# Substitutions in a minibinder against a Nitrospira MoaD/ThiS family protein

The target is a MoaD/ThiS family protein from Nitrospira.

Target sequence: MVTIELLGQLQTVDGERDVAVELTAPVSVRQVIQRQGIQLRHLLQLIREKKVLVTINKKIASDDSLVHDGDAIRLVGHDGFGGSGLGPTHS

Starting binder sequence: SHMEDLLINIILKIVEEFEEAKQPHNKRVEYLNKKINKLEKQGKEDSKEFKFLKKLRKKLNKKWKKFVKIIKKIVKILIEIVFFLHAHQ

Co-folded model of the target and the binder:
């Protein structure tokens, strides 16, 4: 199981901040995000623009870094988040 | 580097504590919304209590927005420092 936490007001399209991914072989961070389809696709552009800090297990990484089973991916946005994915369901 | 790792841990700690602060803020706003909605259902939109609660909710949300803005600026600066250090490794 690989976990992805979205921090700094990053969210899935549905407004979630935690994603769990099954992994059978090591793949890149980019591939993990791509496999989540529409929910995370918007993050790829932000990563390319250096608006997102990519970490694996509390260490700096990139979208080309390999992800292994059991890894914790944290993506931290550092600029103003645009878009409507911030609609809280519990307030 | 050890400095990069230290800064990443600081960034993650700040973001974690910010996320934990959201719950008390959201609960305060929810409480105010319930009281305001009750007064609306009772037709008391002209009451002093209704006007006070709406003003308090507005002030609370404004204060929260300022806090978020400060946290975003701090995190942005720290991340930029991490990128700078990583590029010179």
């Amino acid at each position: 199981m690989v976990t992805i936490e979205l921090l700094g007001q990053l969210q899935t399209v549905d407004g979630e901040r935690d994603v769990a991914v099954e992994l059978t072989a090591p793949v890149s961070v980019r591939q993990v995000i791509q496999r989540q389809g529409i929910q995370l696709r918007h993050l790829l552009q932000l990563i390319r623009e250096k608006k997102v800090l990519v970490t694996i297990n509390k260490k700096i990484a990139s979208d080309d870094s390999l992800v292994h089973d059991g890894d914790a991916i944290r993506l931290v946005g550092h600029d103003g988040f645009g878009g409507s994915g911030l609609g809280p369901t519990h307030s | 580097s050890h400095m990069e790792d230290l800064l990443i841990n600081i960034i993650l700690k700040i973001v974690e504590e910010f996320e934990e602060a959201k719950q008390p803020h959201n609960k305060r706003v929810e409480y105010l919304n319930k009281k305001i909605n009750k007064l609306e259902k009772q037709g008391k939109e002209d009451s002093k209590e209704f006007k006070f609660l709406k003003k308090l909710r507005k002030k609370l949300n404004k204060k929260w927005k300022k806090f978020v803005k400060i946290i975003k600026k701090i995190v942005k600066i720290l991340i930029e420092i991490v990128f700078f250090l990583h590029a010179h490794q």

All structures and binding outcomes described here came from computation, and none was measured.

## Variant 1

Changing the binder's Phe18 to Tyr, Val68 to Gly and Lys72 to Arg gave higher predicted affinity. The pose shifted. On the first helix, Phe18 had only grazed the target's Gln9, whereas Tyr18 packed against target Phe81 and hydrogen-bonded to the Gly82 backbone. On the second helix, Arg72 left target Gln9 for Asp79 and Phe81, and tiny Gly68 may have made room for that loop. This variant became the parent sequence.

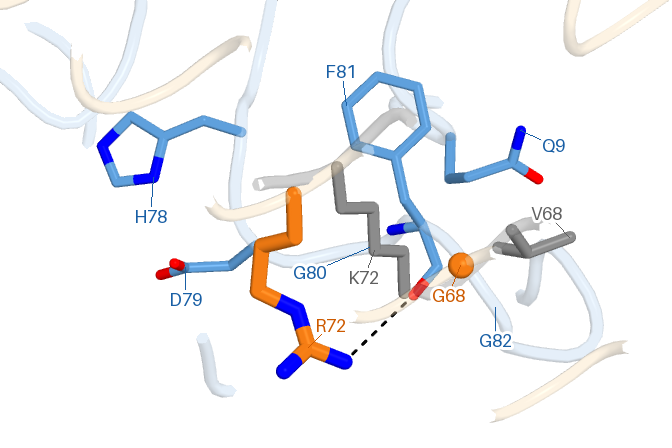
Lys72 to Arg and Val68 to Gly near target Gln9 and Asp79 to Gly82, with old side chains gray, new ones orange and target residues blue. Only one of the repeated predictions is pictured each time, with dashes for its possible hydrogen bonds; the text counts only contacts that most of the models share.

## Variant 2

Tyr18 to Met, Lys76 to Gln and Phe83 to Glu were together predicted to be strongly deleterious. No reliable binding arrangement emerged. Methionine lacks the ring and hydroxyl that had engaged the target's Phe81 and Gly82, and glutamate put a charge where Phe83 had covered target Leu53. Either could have mattered.

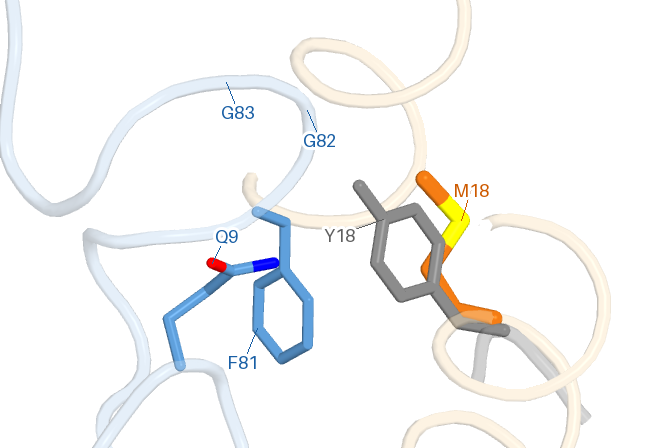
Tyr18 to Met beside target Gln9, Phe81 and Gly82.

## Variant 3

With Glu19 to Leu and Phe83 to Met, the modelled interaction got weaker. Leu19 gave up a salt bridge to the target's Arg17 and a hydrogen bond to its Gln9, gaining little packing in return. Met83 kept contact with target Leu53 but, unlike Phe83, missed Lys50.

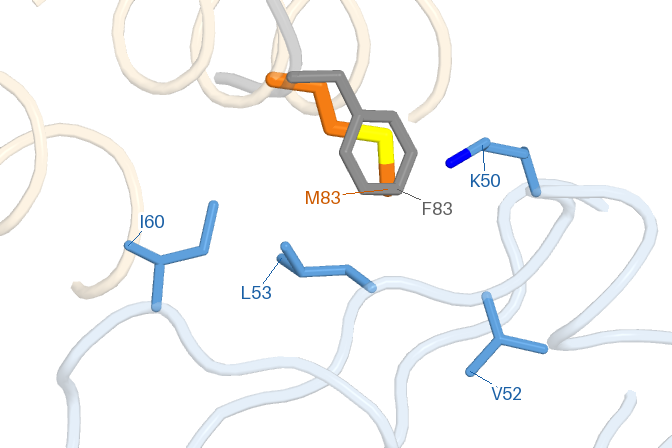
Phe83 to Met near target Lys50 and Leu53.

## Variant 4

Val75 to Met and His86 to Ile were predicted to be neutral. Like the residues they replaced, Met75 lay against the target's His78 and Phe81, and Ile86 against its Ile60. Both sites seemed to tolerate another nonpolar side chain, and the parent sequence was retained.

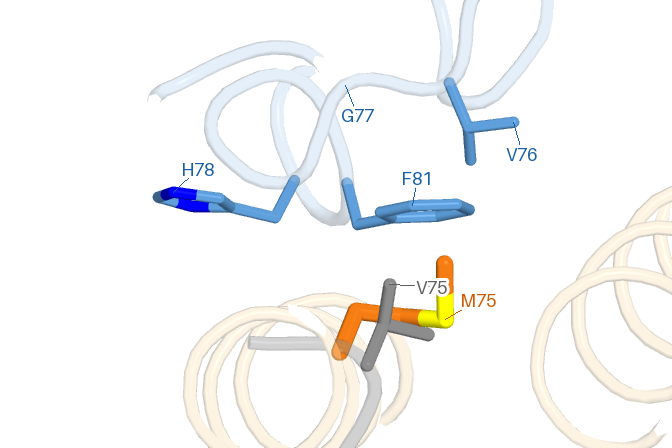
Val75 to Met beside target His78 and Phe81.

## Variant 5

Predicted affinity was much lower after Arg72 to Lys, Lys76 to Asn and Val82 to Thr. Lys72 added a salt bridge to the target's Asp79, and Asn76 a hydrogen bond to its His78 backbone. However, polar Thr82 largely lost valine's contact with target Ile60, and binder Val75 and Phe83 also lost packing, which may have outweighed the new bonds.

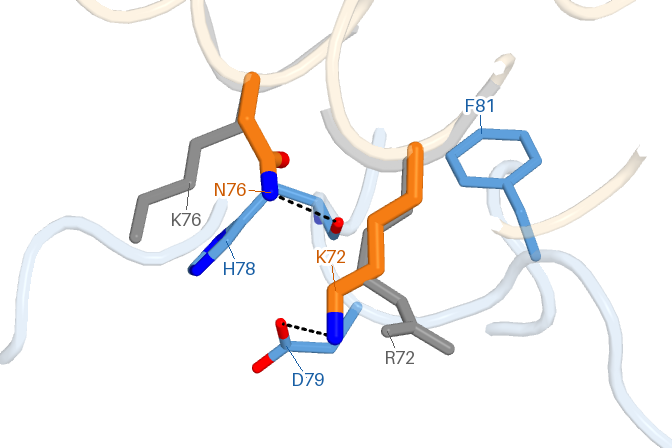
Arg72 to Lys and Lys76 to Asn beside target His78, Asp79 and Phe81.

## Variant 6

Leu12 to Phe, Lys22 to Met and His86 to Gln made the modelled interaction much weaker. Leu12, on the first helix, had packed only on the target's Arg74, while Phe12 also reached Leu7, Thr55, Lys58 and Val76. Gln86 stayed on target Ile60, but Met22 lost hydrogen bonds to target Gln9 and Ser84, and binder Phe83 slipped off Leu53. The contacts did not single out a cause.

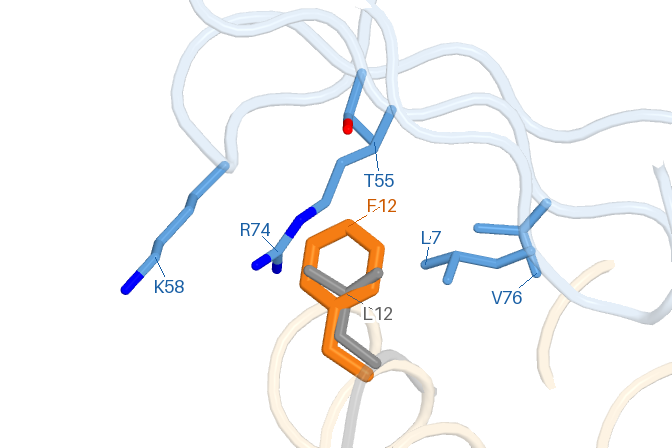
Leu12 to Phe among target Leu7, Thr55, Lys58, Arg74 and Val76.

## Variant 7

The combination of Leu12 to Tyr, Ala21 to Leu, Ile79 to Met and Phe83 to Arg gave much higher predicted affinity. Tyr12 spread over the target's Leu7, Lys58, Arg74 and Val76, much as phenylalanine had, but also hydrogen-bonded to Thr55. A ring with a polar tip plausibly suited this partly nonpolar patch.

Flexible Met79 added target Val76 to isoleucine's contacts with Leu53 and His78. Arg83 traded packing on Leu53 for hydrogen bonds to the target backbone at Lys50 and Val52, while Leu21 stayed outside the interface. All four substitutions entered the parent sequence.

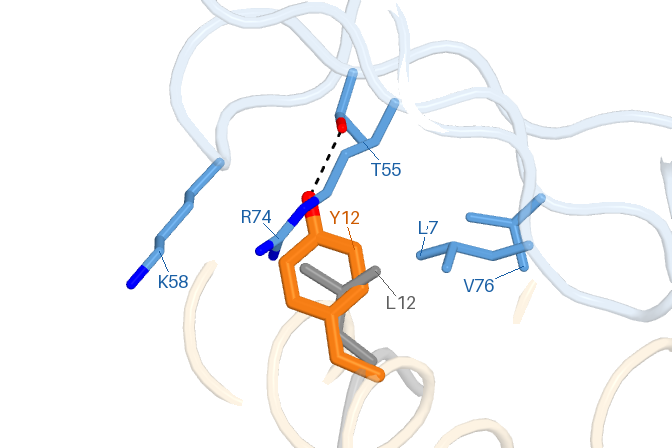
Leu12 to Tyr among target Leu7, Thr55, Lys58, Arg74 and Val76.

## Variant 8

Tyr12 to Arg with Asn33 to Ser was predicted to be highly deleterious. Arg12 formed a salt bridge with the target's Glu5, but abandoned tyrosine's packing and hydrogen bond and brought a positive charge close to target Arg74. Position 33 had no lasting target contact before or after, so position 12 was the likelier cause.

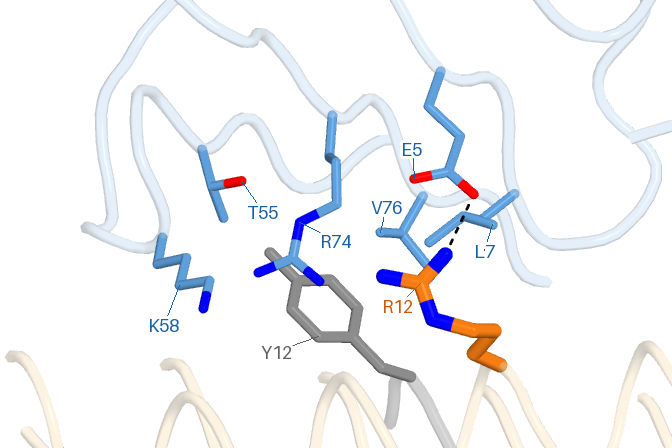
Tyr12 to Arg near target Glu5, Thr55 and Arg74.

## Variant 9

Lys22 to Glu and Arg83 to Phe left predicted affinity essentially unchanged. Glu22 kept the hydrogen bond to the target's Gln9 and removed a like charge near its Arg17. Phe83 exchanged arginine's backbone hydrogen bonds for packing on target Leu53. Either both substitutions mattered little or their effects cancelled, and neither was kept.

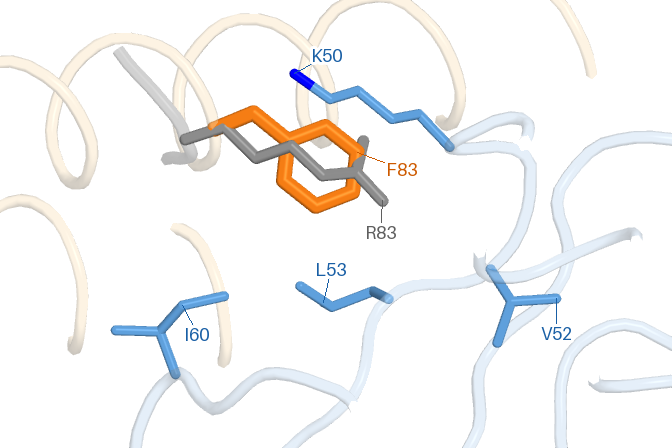
Arg83 to Phe beside target Lys50, Val52 and Leu53.

## Variant 10

The modelled interaction became far weaker with Tyr18 to Ile, Val75 to Asn and Arg83 to Ile. The complex could not be placed with confidence. Tyr18 and Val75 had both packed against the target's Phe81, so losing a ring at one site and adding a polar amide at the other may have undone that grip. Ile83 also lacked arginine's hydrogen-bonding groups.

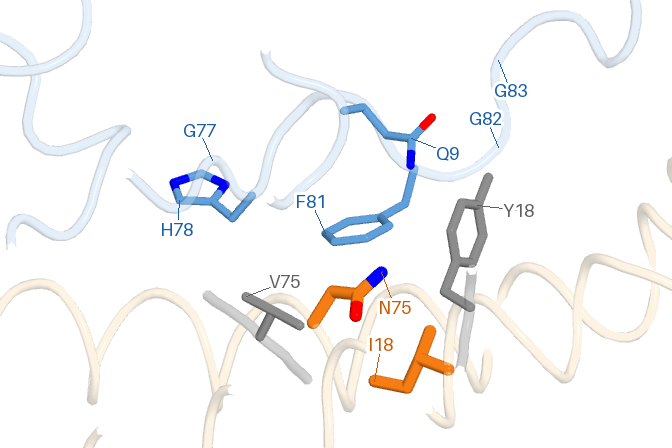
Val75 to Asn and Tyr18 to Ile, laid onto the parent's pose, near target Gln9, His78, Phe81 and Gly82.

## Variant 11

Tyr12 to Leu, Arg72 to Lys and Arg83 to Phe lowered predicted affinity. Leu12 retained only the contact with the target's Arg74. Lys72 preserved packing on target Asp79 and Phe81, and Phe83 behaved as in neutral variant 9, which pointed to the missing tyrosine.

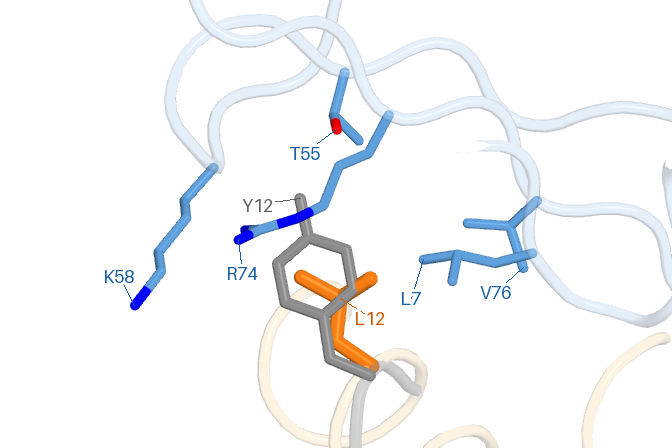
Tyr12 to Leu near target Leu7, Thr55, Lys58, Arg74 and Val76.

## Variant 12

Leu21 to Ala, Glu45 to Thr, Arg72 to Lys and Glu80 to Lys were jointly predicted to be neutral. Binder positions 21, 45 and 80 lay outside the interface. Lys72 kept arginine's packing and formed a salt bridge with the target's Asp79, suggesting that either long, basic side chain would serve. The parent sequence stood.

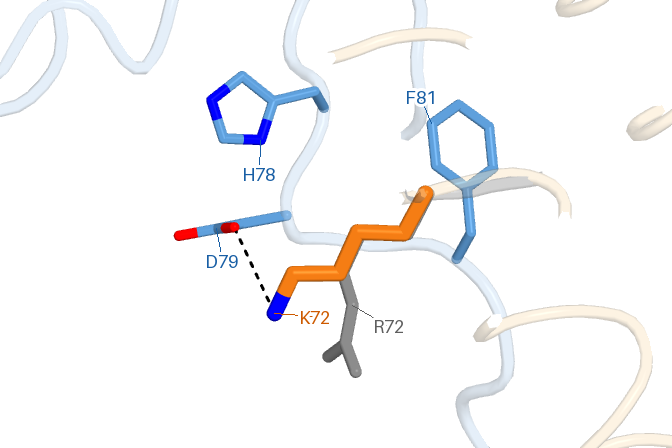
Arg72 to Lys beside target Asp79 and Phe81.

## Variant 13

Predicted affinity fell sharply with Tyr12 to Leu, Asn26 to Ile, Arg72 to Lys and Lys76 to Glu. Leu12 again touched only the target's Arg74, and Lys72 again paired with its Asp79. The larger drop than in variant 11 might reflect Ile26 losing a faint contact with target Gly85, or the charge reversal at 76, although Glu76 still packed on target His78.

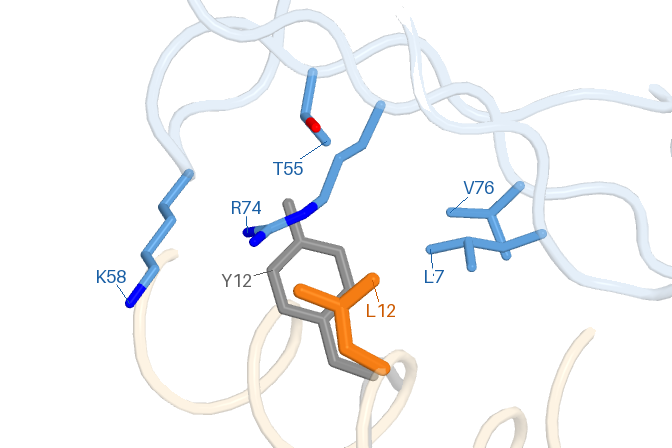
Tyr12 to Leu beside target Thr55, Arg74 and Val76.

## Variant 14

Glu19 to Ala and Lys22 to Asp strengthened the modelled interaction. Both hydrogen bonds to the target's Gln9 disappeared, as did Glu19's salt bridge to its Arg17. However, Lys22's repulsion with Arg17 was gone too, and binder Val15 gained packing on target Val76. Charge relief had brought no net gain in variant 9, so the shorter side chains may have helped the helix settle. This became the new parent sequence.

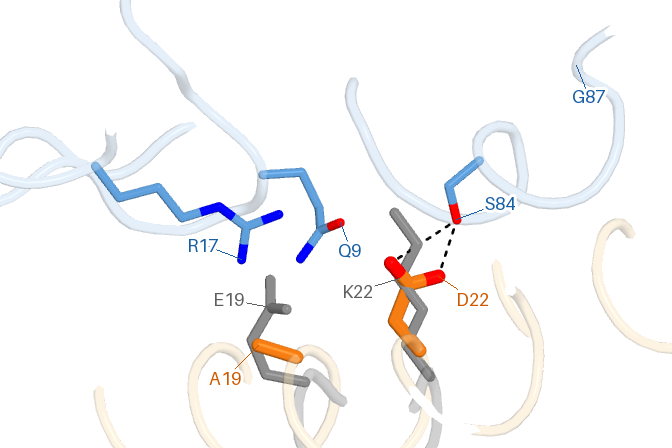
Lys22 to Asp and Glu19 to Ala near target Gln9 and Arg17.

## Variant 15

Asp5 to Arg, Tyr12 to His and Lys76 to Gln proved strongly deleterious in the prediction. Arg5 forfeited aspartate's salt bridge to the target's Lys59 and only brushed its Lys58, an unpromising neighbour for a positive charge. The smaller ring of His12 packed on and hydrogen-bonded to target Arg74 but missed the rest of the patch. Gln76 remained against target His78.

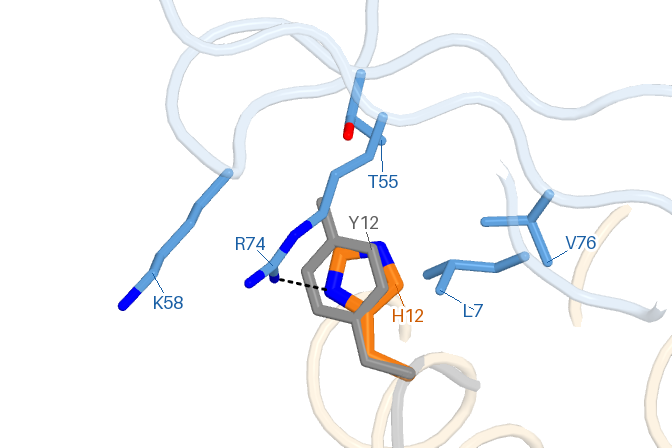
Tyr12 to His near target Leu7, Thr55, Lys58, Arg74 and Val76.

## Variant 16

Ala19 to Ile, Asn26 to Leu, Val29 to Phe and Asn61 to Phe produced much lower predicted affinity. The phenylalanines, at previously noncontacting sites, reached the target's tail between Leu86 and Pro88. Ile19 packed on target Gly8, but binder Val15 lost that contact and Tyr18 lost Gln9. Leu26 could not keep asparagine's hydrogen bond to the target's Gly85 backbone. Packing on a probably flexible tail apparently did not repay these losses.

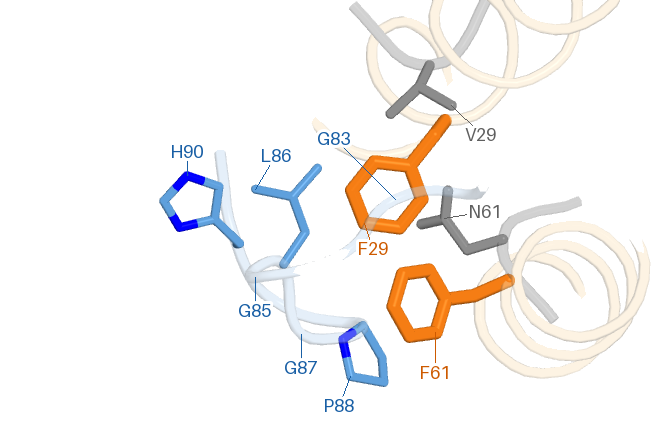
Asn61 to Phe and Val29 to Phe beside target Leu86, Gly87 and Pro88.

## Variant 17

The modelled interaction weakened greatly after Tyr12 to Arg, Glu16 to Tyr, Ala19 to Tyr and Asp22 to Ala. Tyr16 replaced a like-charge pairing with the target's Glu5 by a hydrogen bond, Tyr19 bonded to target Gly8 and Arg17, and Ala22 lost a marginal contact. Yet Arg12 again sat by positively charged target Arg74, and binder Val15 lost Gly8 and Val76, which probably offset the gains.

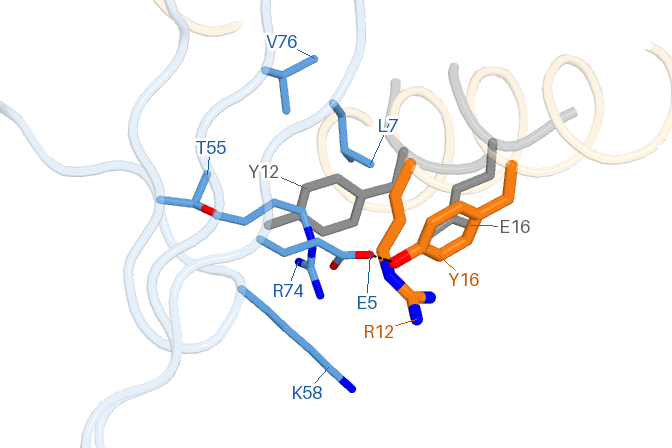
Tyr12 to Arg and Glu16 to Tyr near target Glu5, Leu7 and Arg74.

## Variant 18

With Tyr12 to Pro, Val75 to Ile, Lys76 to Glu and Val82 to Leu, predicted affinity was far lower. The binder adopted a different pose. Proline, which tends to disrupt helices, now lay on the target's Lys58 and Ile60. Ile75 left target His78 and Phe81, Leu82 scarcely reached Ile60, and Glu76 approached the like charge of target Asp79.

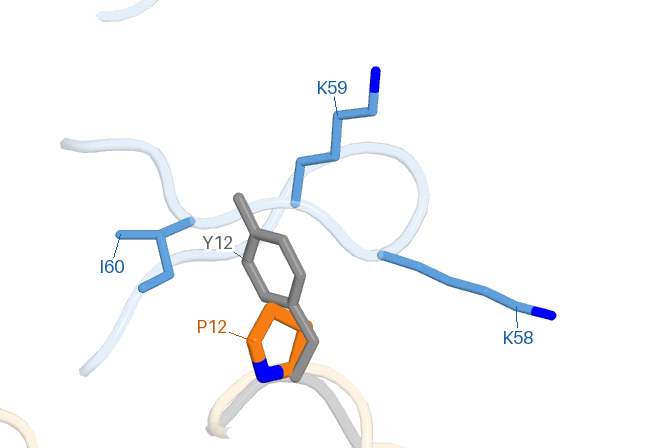
Tyr12 to Pro, with the old binder laid onto the new pose, near target Lys58, Lys59 and Ile60.

## What this target wants from a binder

The best design was variant 14, which carried the substitutions of variants 1 and 7 as well as its own. Its predicted affinity was much higher than the starting binder's, and its interface was confidently modelled.

Final binder sequence: SHMEDLLINIIYKIVEEYAELDQPHNKRVEYLNKKINKLEKQGKEDSKEFKFLKKLRKKLNKKWKKFGKIIRKIVKILMEIVRFLHAHQ

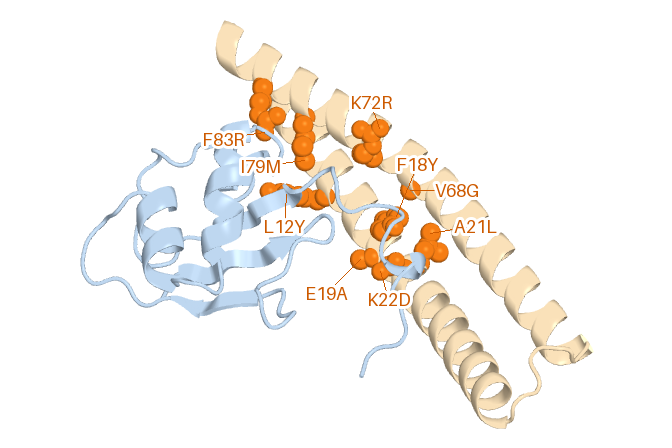
The final complex, with the target pale blue, the binder pale orange and side chains that differ from the start as orange spheres.

Although no substitution was tested alone, the predictions favored tyrosine at binder position 12, covering the target's Leu7, Lys58, Arg74 and Val76 and bonding to Thr55. They also favored tyrosine at 18, against target Phe81 and Gly82. Nonpolar binder residues supported these rings: Ile8 and Val82 on target Ile60, Val15 on Leu7 and Val76, Ile71 and Val75 on Phe81, and Met79 on Leu53 and Val76.

Around that core, the predictions favored an acid at binder position 5 facing target Lys59, arginine or lysine at 72 by target Asp79, and short side chains at 19 and 22 together. Arginine and phenylalanine both appeared acceptable at 83. Every variant that replaced Lys76 or Asn26 fared much worse, though always alongside other changes.

The predictions argued against a positive charge at binder position 5 or 12, proline at 12, losing either tyrosine, polar residues at 75 or 82, bulky hydrophobic groups at 19, and adding contacts with the target's tail at the expense of established ones.